Biochemist: The target is Psb28, a photosystem II reaction center protein from Cyanophora paradoxa. The binder is an antibody Fv.

Target: MAKIQFIQGVDEEAIPDVKLSRSQDGANGIAKFYFDKPTVFDVYQGEITGLYLIDEEGELSTRTVYAKFINGKPQSIEASYIMNNREEWERFIRFMERYAKQNDLSFTKAKN

Starting antibody: VH: QITLKESGPTLVKPTQTLTLTCTFSGFSLDTLFVSVSWIRQPPGKALEWLASIDWDDEKDYNPSLKSRLTVTKDTSKNQVVLTMTNMDPVDTATYYCARLYRNDRIYWGQGTLVTVSS VL: DIQMTQSPSSLSTSVGDRVTITCRASQDISKYLAWYQQKPGKAPKLLIYDATKLKSGVASRFSGSGSGTDFTFTISSLQPEDVATYFCQQLLELPLTFGQGTKLEIK

Modelled complex:
């Protein structure tokens, strides 16, 4: 089961928008996550310092996580996950495919 | 905050090519798993799916119309373009662009009526 | 292709009446069915998704039931603002296909 967490052990229920960029030679990539009104703010008990992507293959993480505030209250989270080679890219894509399927994010295609 | 809007000609003569543009906001086709679809509705008839294009530039077409349809995107402009060749009076319909998912993340444009007549 | 057969094609009834509309899919579509309301000159409005789930902000008099091939849409007590065409859509596979619609009127 694919999970996203900001606090380990606490599943995040908000579905992020994820934007991918990849270098022309395929050696590098970055995924930028955008969470609007993430549910971690409803259980906030400390500083959010990471994003954790967890599935049956293990955990991927990044510390590049920023909260955005309106009127002194947190409203959104942005995070960046950097991929430095093809293997990291392929591992990340496998996570995202599992997560998308689990959350009905994939558009249905007529494939046999 | 997600919106889609169709633009293009409202009157087309038989045999001409129709070009429609969907301009959207509140999302981008750089976003994983995002897809935009074109659907039409002839007056008083059922909706008919025409084509879809996704974040990965994968295109899908209704098999009955595939030879007449082309869908493209311009991610930087938040636009998707449908081209339909050899228009006929039976193609008179309201044309919609939409995001269609299996869950509740479904959004429709307002639609644009295209009339095909001499 | 999955064909969606909807009945009735039209219905005229009174304010306060219970309304029932059915859709049948030509093959098993699991729960992947949506119900829409469409008023003249307007885009479809999503009412029900996953066959049974009410879209946020939609009145509780609307409901859906069924799975597999046979699906039912119900308005528990018809209101004047419910005059519209209602139709189903399958979201299991491409091509996406739609029921032909039920025109609902108040006599």
């Amino acid at each position: 089961m694919a999970k996203i967490q900001f606090i380990q052990g606490v599943d995040e229920e908000a579905i992020p928008d994820v934007k991918l960029s990849r270098s022309q030679d395929g050696a590098n990539g970055i995924a930028k996550f955008y969470f609007d009104k993430p549910t971690v703010f409803d259980v906030y008990q400390g500083e959010i310092t990471g994003l954790y992507l967890i599935d049956e293959e293990g955990e991927l993480s990044t510390r590049t996580v920023y909260a955005k505030f309106i009127n002194g209250k947190p409203q959104s989270i942005e995070a960046s996950y950097i991929m430095n080679n093809r293997e990291e890219w392929e591992r990340f894509i496998r996570f995202m495919e599992r997560y998308a399927k689990q959350n009905d994010l994939s558009f249905t295609k007529a494939k046999n | 905050q997600i919106t889609l809007k169709e633009s293009g000609p409202t009157l087309v003569k038989p045999t001409q090519t129709l070009t429609l543009t969907c301009t959207f906001s509140g999302f981008s086709l750089d976003t994983l798993f995002v897809s935009v679809s074109w659907i039409r509705q002839p007056p008083g008839k059922a909706l008919e799916w025409l084509a879809s294009i996704d974040w990965d530039d994968e295109k899908d077409y209704n098999p009955s119309l595939k030879s007449r349809l082309t869908v493209t995107k311009d991610t930087s402009k938040n636009q998707v373009v449908l081209t339909m060749t050899n228009m006929d009076p039976v193609d008179t319909a309201t044309y919609y662009c939409a995001r269609l998912y299996r869950n509740d993340r479904i959004y429709w444009g307002q639609g644009t009526l295209v009339t095909v007549s001499s | 292709d999955i064909q969606m057969t909807q009945s009735p094609s039209s219905l005229s009834t009174s304010v306060g009446d219970r309304v029932t509309i059915t859709c049948r899919a030509s093959q098993d579509i699991s729960k992947y069915l949506a119900w829409y309301q469409q008023k003249p000159g307007k885009a479809p409005k999503l009412l029900i998704y996953d066959a049974t789930k009410l879209k946020s902000g939609v009145a509780s008099r609307f409901s859906g039931s069924g799975s597999g091939t046979d699906f039912t849409f119900t308005i528990s007590s018809l209101q004047p603002e419910d005059v519209a065409t209602y139709f189903c859509q399958q979201l299991l596979e491409l091509p996406l296909t739609f029921g032909q619609g039920t025109k609902l009127e108040i006599k």

Where is the site?

Structural biologist: It spans the target's strand around Asp17 to Leu20, a helix carrying Met96, and a loop running from Asp104 past Phe107. These structures and outcomes are all computed, with no binding measured. Numbering is sequential along each chain; antibody residues are marked heavy-chain or light-chain, and the rest are the target's.

Biochemist: What do light-chain L92Y and L96F do? The leucines graze Thr108 and Phe107, respectively.

Structural biologist: The variant is predicted to bind worse, so the start remains our baseline. No reliable pose emerges to explain why.

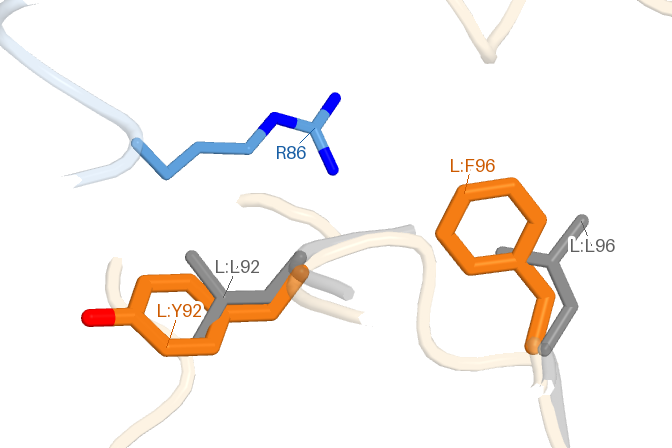
Light-chain L92Y and L96F with target Arg86, the old binder overlaid on the new pose (old side chains gray, new orange, target blue). Here and below, any dashes link polar atoms that lie close in one sampled model; the text counts only contacts that most of the models share.

Biochemist: And heavy-chain D30Q and N103R? The aspartate brushes the strand; the asparagine hydrogen-bonds to Asp104's backbone.

Structural biologist: A predicted gain, and both join the baseline. The glutamine pairs backbones with Leu20, while the arginine salt-bridges Asp104 and bonds to the Asp104 and Ser106 backbones. Heavy-chain Tyr101 also picks up Asp17. Complementary charge plausibly helps, though either substitution could be responsible.

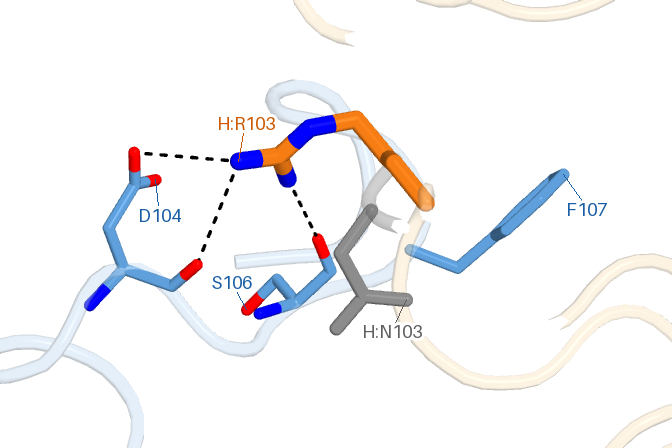
Heavy-chain N103R with target Asp104, Ser106 and Phe107, the old binder overlaid on the new pose.

Biochemist: Heavy-chain L32F with Y101H? The leucine pairs backbones with Val18 and nestles against Val18, Leu20 and Met96; the tyrosine hydrogen-bonds to Asp17.

Structural biologist: Predicted affinity decreases sharply. The pose is uncertain, but disturbing two contact points together may be costly.

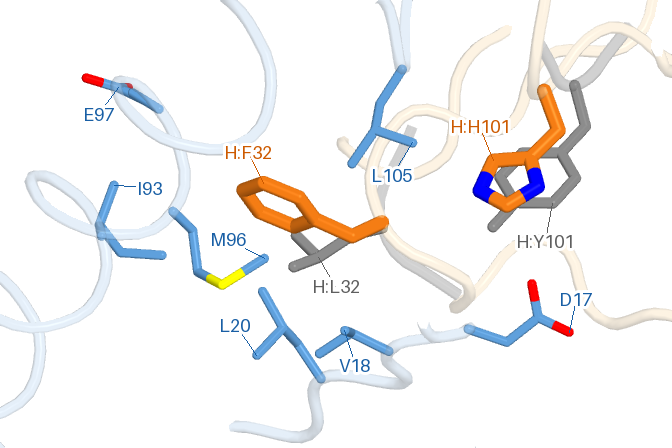
Heavy-chain L32F and Y101H with target Asp17, Val18, Leu20 and Met96.

Biochemist: What about heavy-chain D54T and W55F? The aspartate hardly reaches Lys111, and the tryptophan rests on Leu20.

Structural biologist: That variant comes out far behind in the prediction. Without a dependable structure, the cause stays open.

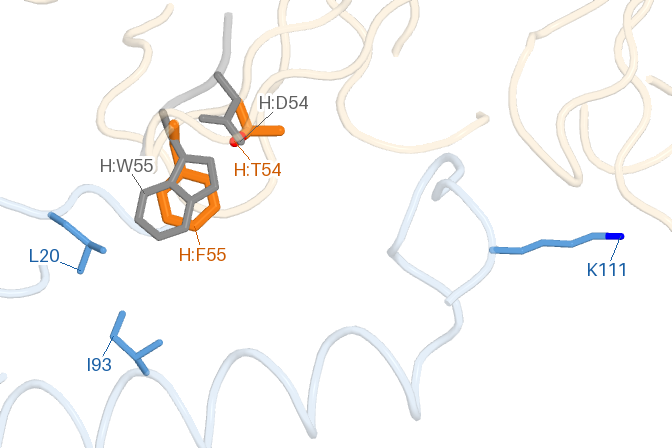
Heavy-chain D54T and W55F with target Leu20, Ile93 and Lys111.

Biochemist: Heavy-chain E58D and L100I? The glutamate has no stable contact; the leucine lies against Phe107.

Structural biologist: A large predicted loss. Both substitutions are conservative, and there is no trustworthy pose to account for it.

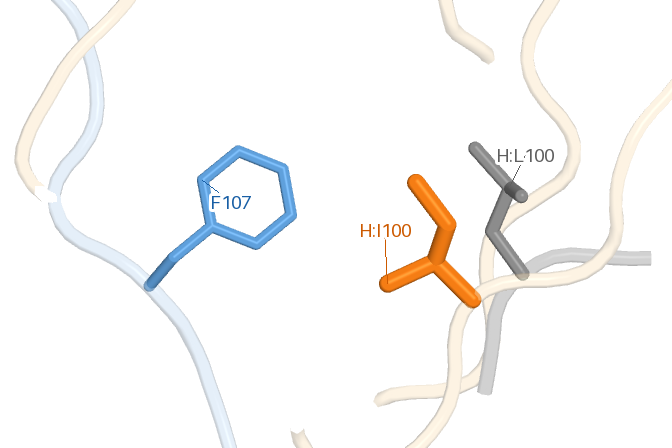
Heavy-chain L100I with target Phe107.

Biochemist: Suppose heavy-chain L100I comes instead with light-chain Y32P, whose tyrosine hydrogen-bonds to Asp104?

Structural biologist: Predicted affinity is about level, so the baseline stays. The pose shifts, the proline makes no lasting contact, and the isoleucine only skims Phe107. This hints that heavy-chain E58D drove the previous loss, although the shift could be compensating here.

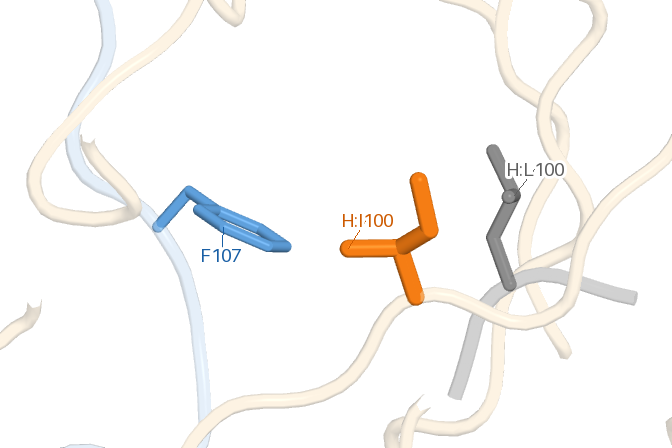
Heavy-chain L100I beside target Phe107.

Biochemist: Light-chain L91S and L96M? Both leucines touch Phe107 in the baseline.

Structural biologist: Essentially a predicted tie, and neither is kept. The methionine still meets Phe107 and the serine pairs backbones with Lys109, but the backbone bond to Leu20 disappears, perhaps an even trade.

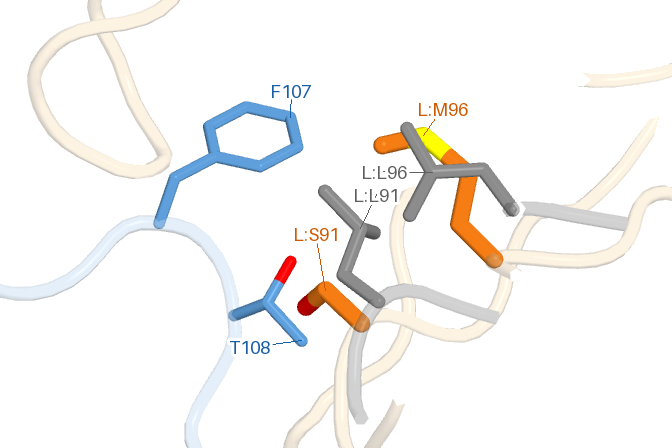
Light-chain L91S and L96M with target Phe107 and Thr108.

Biochemist: Heavy-chain Q30V and R102W? The glutamine supplies that Leu20 bond. The arginine touches Ile15, bonds to Pro16's backbone and salt-bridges Asp17.

Structural biologist: This variant is predicted to bind far worse, and its placement is unclear. Tryptophan cannot form a salt bridge, which may matter, but the valine could share the blame.

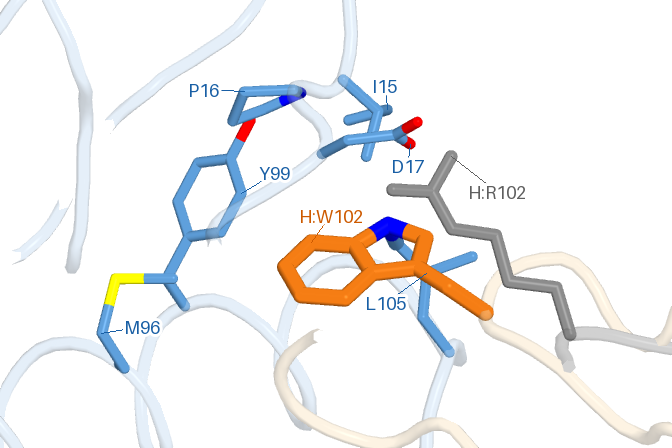
Heavy-chain R102W with target Ile15, Pro16 and Asp17.

Biochemist: And heavy-chain T31F with D60Y? The threonine grazes Val18 and Lys19; the aspartate salt-bridges Lys111.

Structural biologist: Predicted affinity increases greatly, making this the baseline. The phenylalanine covers Asp17, Val18, Lys19 and Tyr34, and the tyrosine sits against Ala110. A broad ring probably buries strand surface that threonine left exposed, though the two contributions cannot be separated.

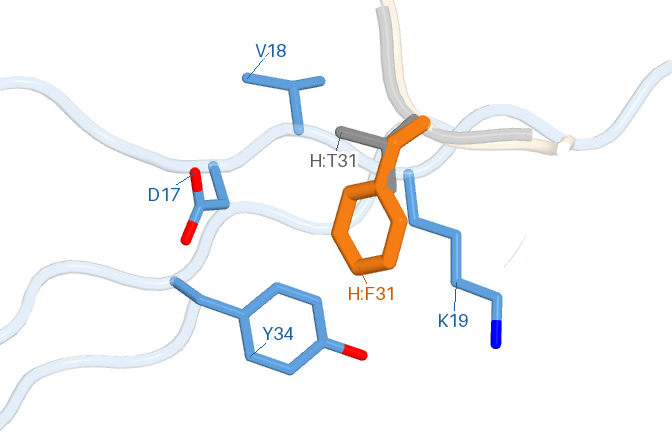
Heavy-chain T31F with target Asp17, Val18, Lys19 and Tyr34.

Biochemist: What of heavy-chain F31Q and L32V, replacing that ring and the leucine against Val18, Leu20 and Met96?

Structural biologist: They fall far behind in the prediction, with no settled pose. A polar side chain beside a shorter one would plausibly weaken the hydrophobic packing.

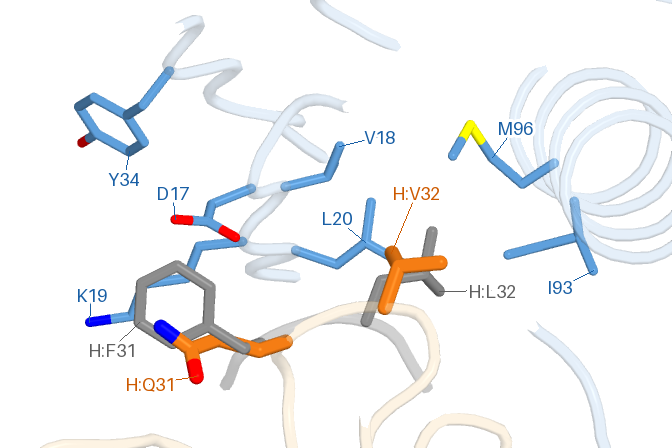
Heavy-chain F31Q and L32V with target Val18, Lys19, Leu20, Tyr34 and Met96.

Biochemist: Heavy-chain Y101V alone? The tyrosine leans on Asp17 and hydrogen-bonds to it.

Structural biologist: The predicted loss is large. Valine loses Asp17 and scarcely reaches Leu105, suggesting that tyrosine's long ring and hydroxyl suit this spot.

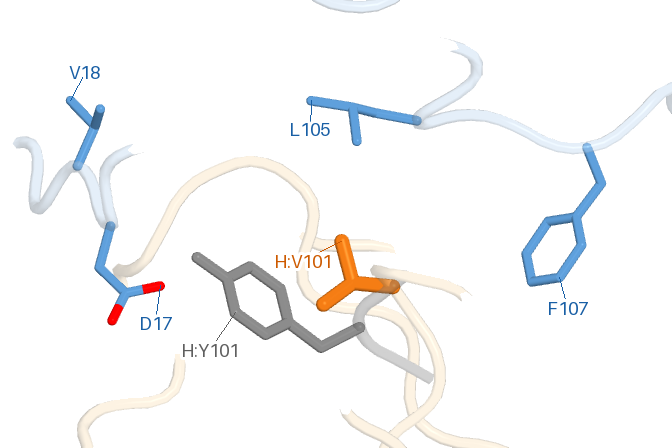
Heavy-chain Y101V with target Asp17, Val18, Leu105 and Phe107.

Biochemist: Heavy-chain I106L? That isoleucine has no consistent target contact.

Structural biologist: It comes out slightly ahead in the prediction and is carried forward. Leucine makes none either, but heavy-chain Phe33 gains Leu105 and heavy-chain Ser35 gains Phe107, while other contacts lapse. Any benefit is presumably indirect.

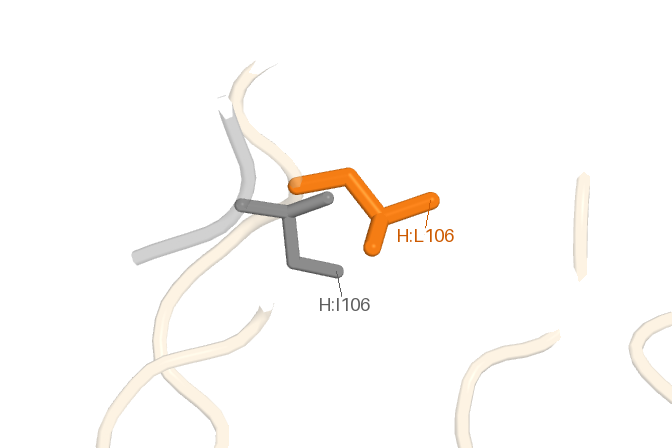
Heavy-chain I106L, with no target residue near enough to draw.

Biochemist: And heavy-chain L32F by itself? The leucine still meets Val18, Leu20 and Met96.

Structural biologist: Predicted affinity decreases steeply. The ring keeps those contacts and adds Phe92 and Ile93, yet heavy-chain Arg103 loses its Asp104 salt bridge. The extra bulk may unseat other parts of the interface, so more contact need not mean a better fit.

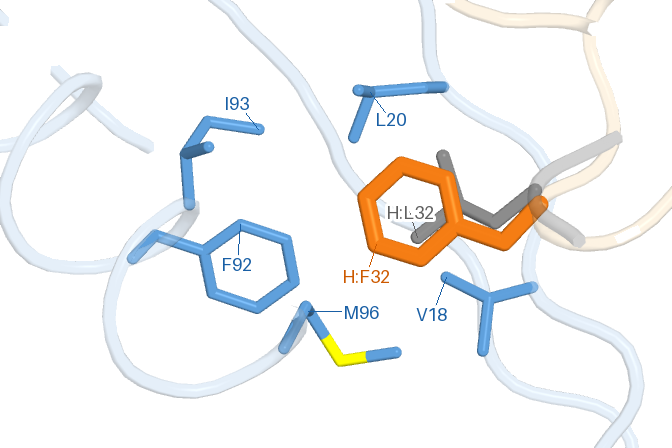
Heavy-chain L32F with target Val18, Leu20, Phe92, Ile93 and Met96.

Biochemist: Heavy-chain Q30S? The glutamine lies along Lys19 and pairs backbones with Leu20.

Structural biologist: The prediction hardly moves, and glutamine stays. Serine preserves both contacts, probably because a backbone bond needs no particular side chain.

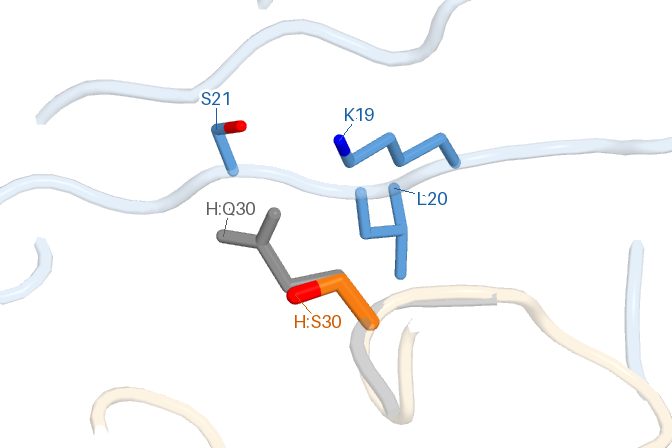
Heavy-chain Q30S with target Lys19, Leu20 and Ser21.

Biochemist: Heavy-chain S35F with Y101K? The serine touches Phe107; the tyrosine hydrogen-bonds to Asp17.

Structural biologist: That variant is predicted to bind worse. The phenylalanine meets Phe107 and the lysine salt-bridges Asp17, but the pose shifts, breaking the Leu20 backbone bond and parting heavy-chain Leu32 from Met96. Those losses may outweigh the new bonds.

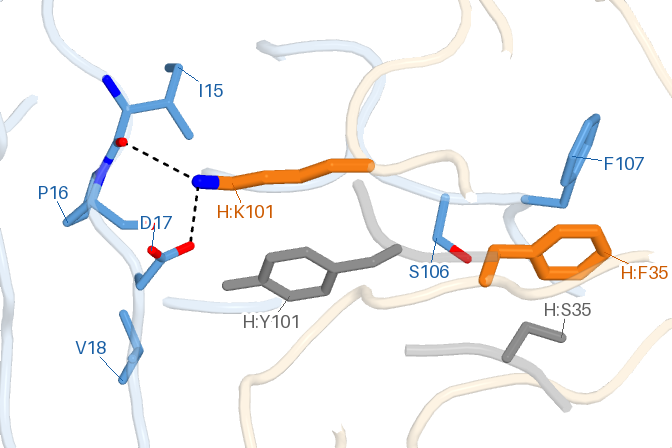
Heavy-chain S35F and Y101K with target Ile15, Pro16, Asp17, Ser106 and Phe107.

Biochemist: Which design leads overall?

Structural biologist: The one carrying heavy-chain D30Q, T31F, D60Y, N103R and I106L. It is predicted to bind far better than the start, with a confidently modelled interface.

Final antibody: VH: QITLKESGPTLVKPTQTLTLTCTFSGFSLQFLFVSVSWIRQPPGKALEWLASIDWDDEKYYNPSLKSRLTVTKDTSKNQVVLTMTNMDPVDTATYYCARLYRRDRLYWGQGTLVTVSS VL: DIQMTQSPSSLSTSVGDRVTITCRASQDISKYLAWYQQKPGKAPKLLIYDATKLKSGVASRFSGSGSGTDFTFTISSLQPEDVATYFCQQLLELPLTFGQGTKLEIK

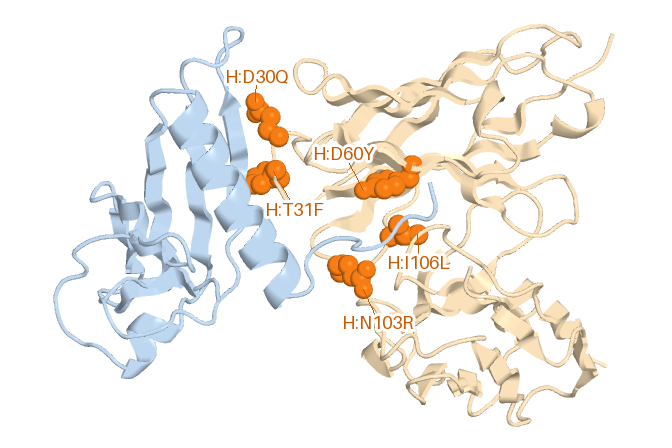
The final complex, target pale blue and binder pale orange, with side chains that differ from the start as orange spheres.

Biochemist: So what does this target want from a binder?

Structural biologist: The predictions favor backbone pairing with its strand through heavy-chain positions 30 and 32, with glutamine or serine at the former and leucine at the latter. Between them, heavy-chain Phe31 lays a ring across the strand, though its gain came jointly with heavy-chain Tyr60.

They also favor hydrogen-bond donors and positive charge at the target's aspartates: heavy-chain Tyr101 and Arg102 at Asp17, and heavy-chain Arg103 at Asp104. Nonpolar side chains, including heavy-chain Leu100 and light-chain Leu94 and Leu96, surround the target's Phe107.

The clearest things to avoid are a bulky ring at heavy-chain 32 and a short nonpolar residue at heavy-chain 101. Paired substitutions also argue, less directly, against replacing heavy-chain Phe31, Trp55, Glu58 or Arg102.